Biochemist: The target is the NTR domain of zebrafish WAP, Kazal, immunoglobulin, Kunitz and NTR domain-containing protein.

Target sequence: CPTHRPRPCRSCRHRGRIMDTLCSSDFAIVGQLTELIQELDSGMARFHLQQVLRDEKMGLQLFRTQHLEVLLPQVDWSCPCPNITQLQLPLLVMGVVQDGAAILLPHSYARPVSERRLMKIHEALDKNIC

Starting minibinder: MSPLEEFEEFLWRLFKANLSDKKRLEYLENYFRYFYRQYGREVSKEELLSIVDRFIEYYSKLAEEDKDRKYKGFVRALEELRRLIEEV

Backbone model:
């Protein structure tokens, strides 16, 4: 019966250049998802931090933070955006900080990252383009 | 490392870092709110205030003895943290 098959969830779309998104974020990290708590329309994701690429408000590098709890205050779990359910791959995650909370909004960047792309991001950051 | 040990280590790192007063206060406020969300049920206000008051005493002495103006800024930031702790 086709009525028991929901529509395919479209990939969460992210428009714009990755470095522009990174430079406008409050934090940007590469991390492994280690915990995901799903509530009705919200959630919490915990990342083991592998790299901190941008850290404008929380001092993650200064405090040698090893795990980061990130809140998802607005998420549809039948079609989550950002899609952070891949537990086995490091994700490049960019978000905002509000009242000491690291936050991913529906349009926030969260995708697996290749080693090659990460090298290019580091090269750009070394040039201080933010 | 226990939550209180982590809190004290955070303060040492924050005040040893070369930061502007504005950035230091921003990191302090955001980190405290993040920390308290994580560990607020495992620590008491009194334990947190005890640590903060030791830092205030330490940097107040340095402000009087060393005449370096940064230490007065540190004390003001710690007094703001004290107020944040009392409000939770």
């Amino acid at each position: 019966c086709p009525t028991h098959r929901p529509r395919p969830c479209r990939s969460c779309r992210h428009r714009g250049r990755i470095m522009d998104t990174l430079c406008s974020s409050d934090f940007a990290i590469v991390g492994q998802l280690t915990e995901l708590i799903q509530e009705l329309d919200s959630g919490m994701a915990r990342f083991h931090l592998q790299q901190v690429l941008r850290d404008e408000k929380m001092g993650l590098q200064l405090f040698r933070t090893q795990h980061l709890e990130v809140l998802l205050p607005q998420v549809d779990w039948s079609c989550p955006c950002p899609n952070i359910t891949q537990l086995q791959l490091p994700l490049l995650v960019m978000g905002v900080v509000q009242d000491g909370a690291a936050i991913l909004l529906p349009h926030s960047y969260a995708r697996p990252v290749s080693e090659r792309r990460l090298m290019k991001i580091h090269e750009a950051l070394d040039k201080n383009i933010c | 490392m226990s939550p209180l040990e982590e809190f004290e280590e955070f303060l040492w790192r924050l005040f040893k870092a070369n930061l502007s007063d504005k950035k230091r206060l921003e990191y302090l406020e955001n980190y405290f709110r993040y920390f308290y969300r994580q560990y607020g049920r495992e620590v008491s206000k009194e334990e947190l205030l005890s640590i903060v008051d030791r830092f205030i005493e330490y940097y107040s002495k340095l402000a009087e003895e060393d005449k370096d103006r940064k230490y007065k800024g540190f004390v003001r930031a710690l007094e703001e943290l004290r107020r944040l702790i009392e409000e939770v």

Structural biologist: The structures and binding effects here are all model predictions, and experiments might show something different.

Biochemist: Binder Tyr31, in helix 2, rests against target Phe63. Would Y31L be a step backward?

Structural biologist: No, the prediction is more like standing still. Leucine keeps that contact and adds target Met58 and Gly59. Binder Tyr34 and Phe35 now meet Phe63, while binder Arg13 and Leu14 leave it, so the exchanges may cancel out. The starting design remains the parent sequence.

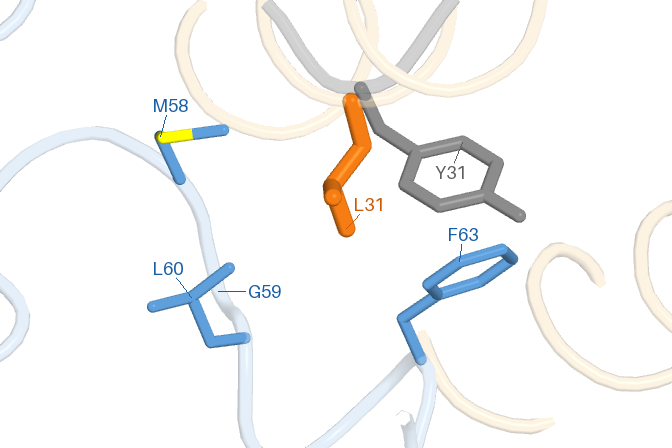
Y31L, with the old side chain in gray, the new one in orange, and target Met58, Gly59, Leu60 and Phe63 in blue. Only one of the repeated predictions is pictured each time, with dashes for its possible hydrogen bonds; only those that persist from model to model count as bonds in the text.

Biochemist: Binder Phe10, in helix 1, also touches target Phe63. Does F10N disrupt association?

Structural biologist: No, association is predicted to improve, and this mutant becomes the parent sequence. Asparagine still touches Phe63, while binder Arg13 loses contact with target Leu62 and Phe63. A polar residue may suit this position, though the contacts don't show why.

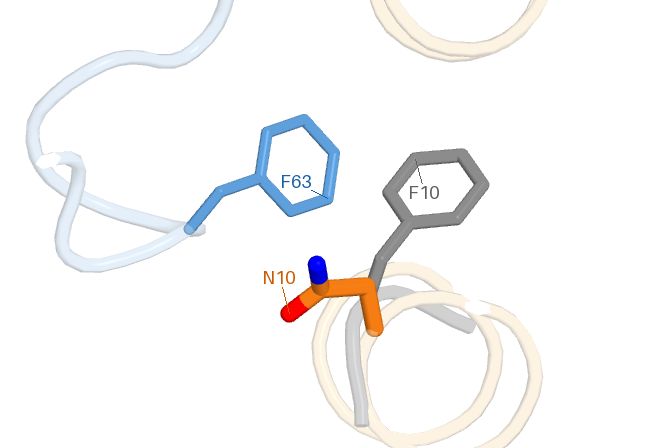
F10N beside target Phe63.

Biochemist: Should N10E, at that same contact with target Phe63, be considered a gain-of-binding mutant?

Structural biologist: No, its predicted effect is neutral, so Asn10 stays. Glutamate also reaches Phe63, and binder Arg13 regains target Leu62, while binder Tyr27 and Arg37 lose hydrogen bonds to the target's backbone. Either polar side chain seems acceptable.

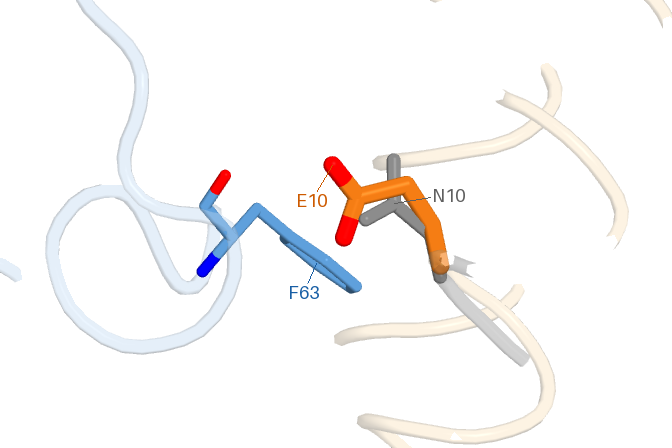
N10E beside target Phe63.

Biochemist: Binder Gln38, in helix 2, hydrogen-bonds to target Glu69. Would Q38L set the binder back?

Structural biologist: Yes, predicted binding worsens. Leucine lies against Glu69 but cannot hydrogen-bond to its carboxylate, which probably contributes. Binder Arg37 also loses its bond to target Gly100, and a new salt bridge from binder Glu9 to target Arg64 apparently doesn't compensate.

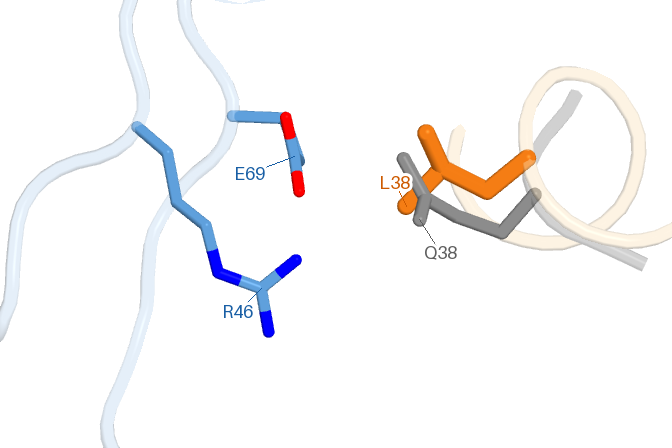
Q38L with target Arg46 and Glu69.

Biochemist: Y36W, G40K and E42R in helix 2, with S44T in the following loop, replace residues that have no steady target contact. Do they disrupt association?

Structural biologist: Yes, modelled association is severely disrupted. The replacements make no steady contact either, but binder Tyr27 loses target Asp55 and Leu62, and binder Gln38 loses its bond to target Glu69, despite some gains along helix 1. Helix 2 may sit differently, though no single mutation can be blamed.

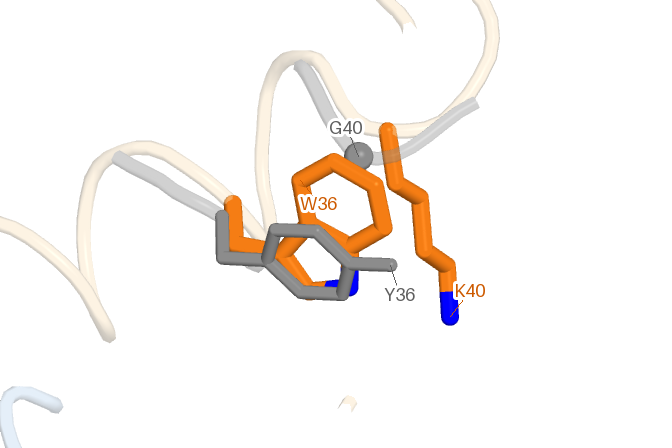
Y36W and G40K, with no target residue near enough to draw.

Biochemist: Binder Arg13 sits against the like-charged target Arg64, and Ala17 against target Leu62. Binder Arg37 contacts target Gly100 and Ala101, and Gln38 bonds to target Glu69. Should R13W, A17W, R37F and Q38Y together count as a gain-of-binding mutant?

Structural biologist: No, it is predicted to lose a great deal of binding. The binder cannot be placed reliably, so its new contacts are unknown. Four bulky aromatics might crowd the interface while removing polar bonds, but their effects can't be separated.

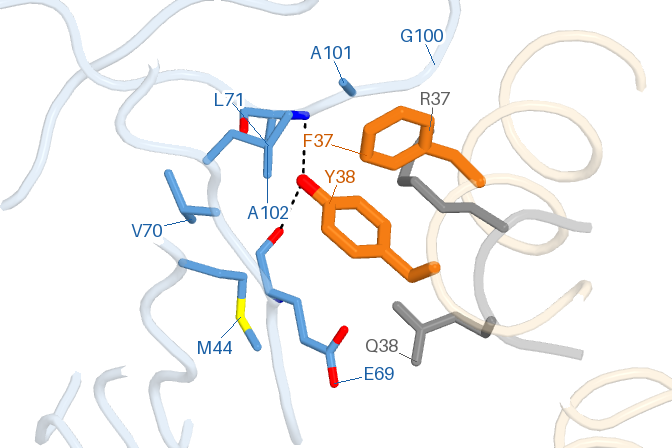
Q38Y and R37F with target residues including Glu69, Leu71, Gly100 and Ala101.

Biochemist: Would R37V alone be a step backward? That arginine hydrogen-bonds to the backbone of target Gly100 and leans on Ala101.

Structural biologist: Yes, predicted binding worsens sharply. Valine only grazes target Glu69 and is probably too short to reach the Gly100 loop. Binder Arg33 also loses target Asp99, and binder Tyr27 loses target Asp55 and Leu62. New hydrogen bonds from helix 1 don't appear to make up for this.

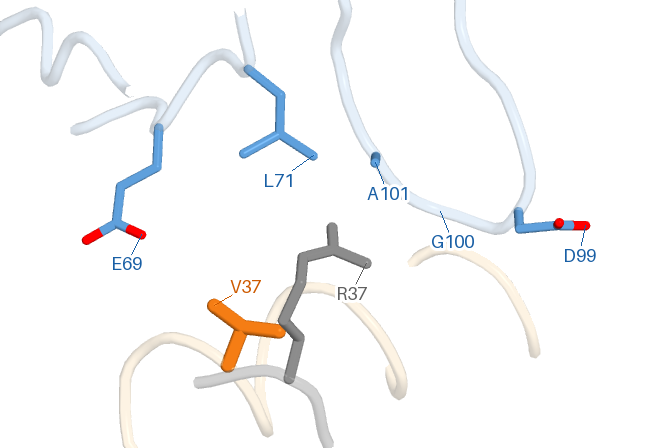
R37V with target Glu69, Leu71, Asp99, Gly100 and Ala101.

Biochemist: Back at binder Asn10, against target Phe63, does N10I disrupt association?

Structural biologist: Yes, computed association weakens. Isoleucine touches Phe63 too, and nothing shifts elsewhere, so the contacts don't explain it. Still, asparagine and glutamate both fare better than phenylalanine and isoleucine, suggesting a preference for polarity even beside an aromatic ring.

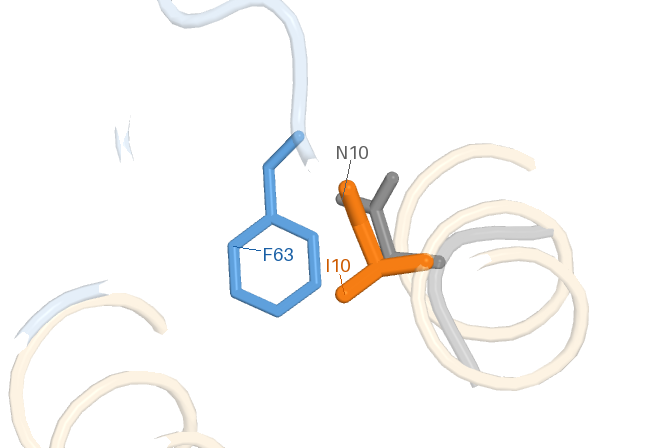
N10I beside target Phe63.

Biochemist: Binder Tyr27, in helix 2, bonds to the backbone of target Asp55 and touches Lys57, Met58, Gly59 and Leu62. Binder Gln38 bonds to target Glu69, while binder Trp12 and Tyr39 have no steady contact. Do W12E, Y27I, Q38V and Y39N make a gain-of-binding mutant?

Structural biologist: No, predicted binding is about the same, and the parent sequence stays. Ile27 meets target Phe63, Val38 touches target Glu69, and binder Met1 and Glu9 engage target Arg64, the latter through a salt bridge. These gains may offset the lost hydrogen bonds.

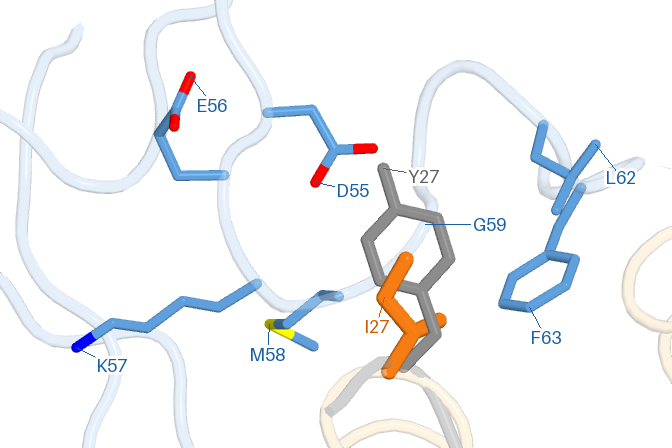
Y27I with target Asp55 through Gly59, Leu62 and Phe63.

Biochemist: Binder Arg33, in helix 2, lies against target Asp99. Would R33Q be a step backward?

Structural biologist: No, it is a small predicted step forward, and becomes the parent sequence. Glutamine keeps the Asp99 contact and adds a hydrogen bond to the backbone of target Gly100, while binder Arg13 regains target Leu62. The shorter amide side chain may fit this target loop better.

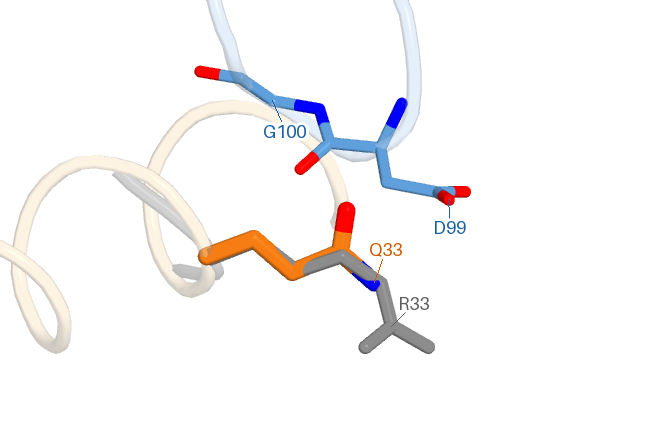
R33Q with target Asp99 and Gly100.

Biochemist: Do K16G, Y27I, Y39N and K67G together disrupt association? Of these binder positions, only Tyr27 steadily touches the target, at Asp55, Lys57 through Gly59, and Leu62.

Structural biologist: No, association is slightly promoted in the model, and all four enter the parent sequence. Ile27 contacts target Lys57 and Phe63. Binder Lys23 gains a salt bridge to target Glu56, while binder Gln38 loses a hydrogen bond to target Arg46. The nonpolar contact and charge pairing may help, but no mutation can be credited alone.

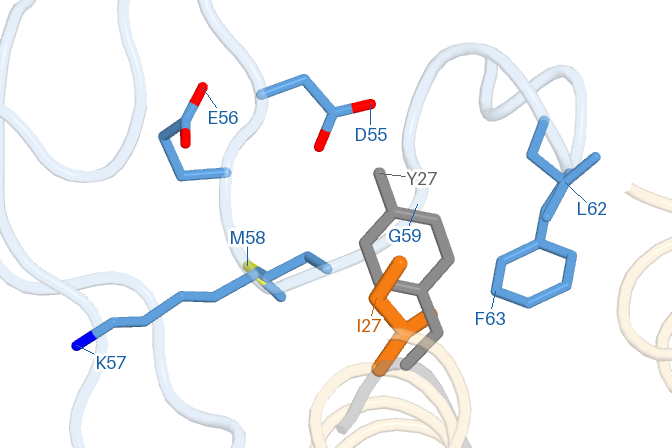
Y27I among target residues including Glu56, Lys57 and Phe63.

Biochemist: Should Y31G, S44T, S50E and E79K be considered a gain-of-binding combination? Binder Tyr31 touches target Phe63, and the others have no steady contact.

Structural biologist: No, the predicted loss is large, and the binder docks differently. Gly31 scarcely reaches Phe63, while Glu50, in binder helix 3, forms a salt bridge with target Arg64. Unlike leucine, glycine removes the nonpolar bulk at position 31 and can destabilize a helix, but the other mutations may share responsibility.

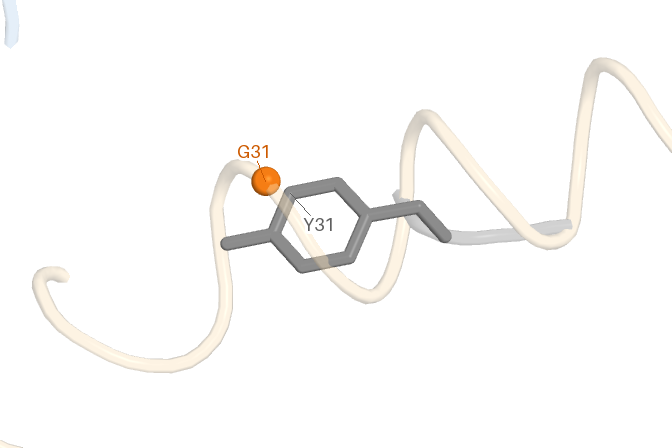
Y31G, with the old binder overlaid on the new pose and no target residue near enough to draw.

Biochemist: Binder Asn30, in helix 2, hydrogen-bonds to the backbones of target Lys57 and Gly100. Would N30L set the binder back?

Structural biologist: Yes, predicted binding is far worse, and no reliable bound arrangement emerges. Asparagine's amide can both donate and accept hydrogen bonds, and here it bridges two target loops. Leucine is similar in size but cannot form that bridge, which is the likely cause.

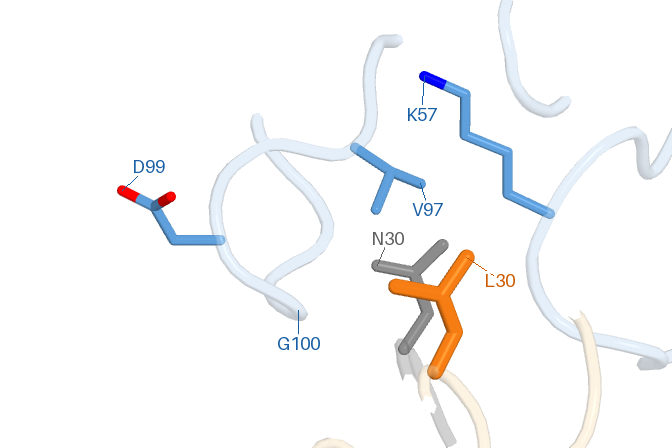
N30L with target Lys57, Val97, Asp99 and Gly100.

Biochemist: Binder Gln33 touches target Asp99 and bonds to Gly100, while binder Asn18, Leu28 and Leu62 lack steady target contacts. Do N18D, L28V, Q33K and L62K disrupt association?

Structural biologist: No, computed association is essentially unaffected, and they aren't carried forward. Lys33 trades the Gly100 bond for a salt bridge with Asp99, and binder Arg37 gains one with target Glu69. Charge pairs may add little when they compete with water.

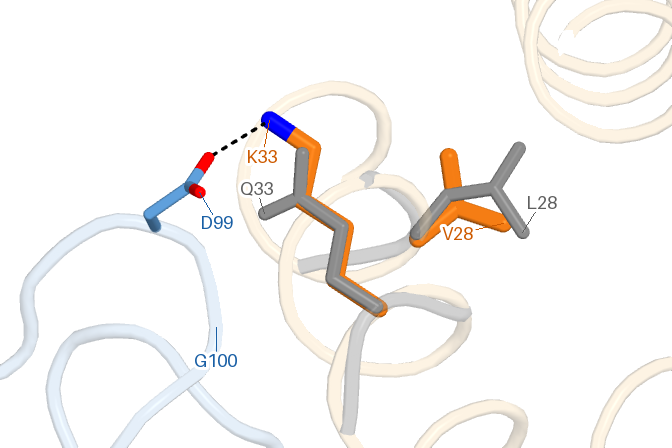
Q33K and L28V with target Asp99 and Gly100.

Biochemist: Which design is best overall?

Structural biologist: The one carrying F10N, K16G, Y27I, R33Q, Y39N and K67G. It is predicted to bind far better than the start, with a confidently modelled interface.

Final sequence: MSPLEEFEENLWRLFGANLSDKKRLEILENYFQYFYRQNGREVSKEELLSIVDRFIEYYSKLAEEDGDRKYKGFVRALEELRRLIEEV

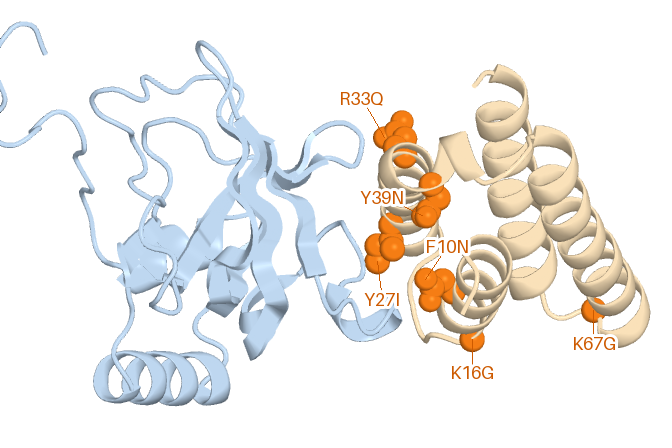
The final complex, with the target in pale blue, the binder in pale orange and side chains that differ from the start as orange spheres.

Biochemist: So what does this target want from a binder?

Structural biologist: The predictions favor polar side chains along binder helix 2: Asn30 bridging the target's Lys57 and Gly100 backbones, a long Arg37 reaching the Gly100 loop, Gln38 bonding to target Glu69 and, more modestly, Gln33. Binder Tyr34 contacts target Met58, Leu68 and Glu69, and binder Lys23 pairs with target Glu56, though no mutant tests either.

Around target Phe63, they favor nonpolar bulk at binder position 31, from tyrosine or leucine, and accept isoleucine at 27, but prefer a polar residue at 10. They disfavor hydrophobic replacements on their own at 10, 30, 37 and 38, as well as the combinations with several new interface aromatics or glycine at 31. Extra salt bridges don't guarantee a predicted gain, and even changes outside the contact surface can be costly.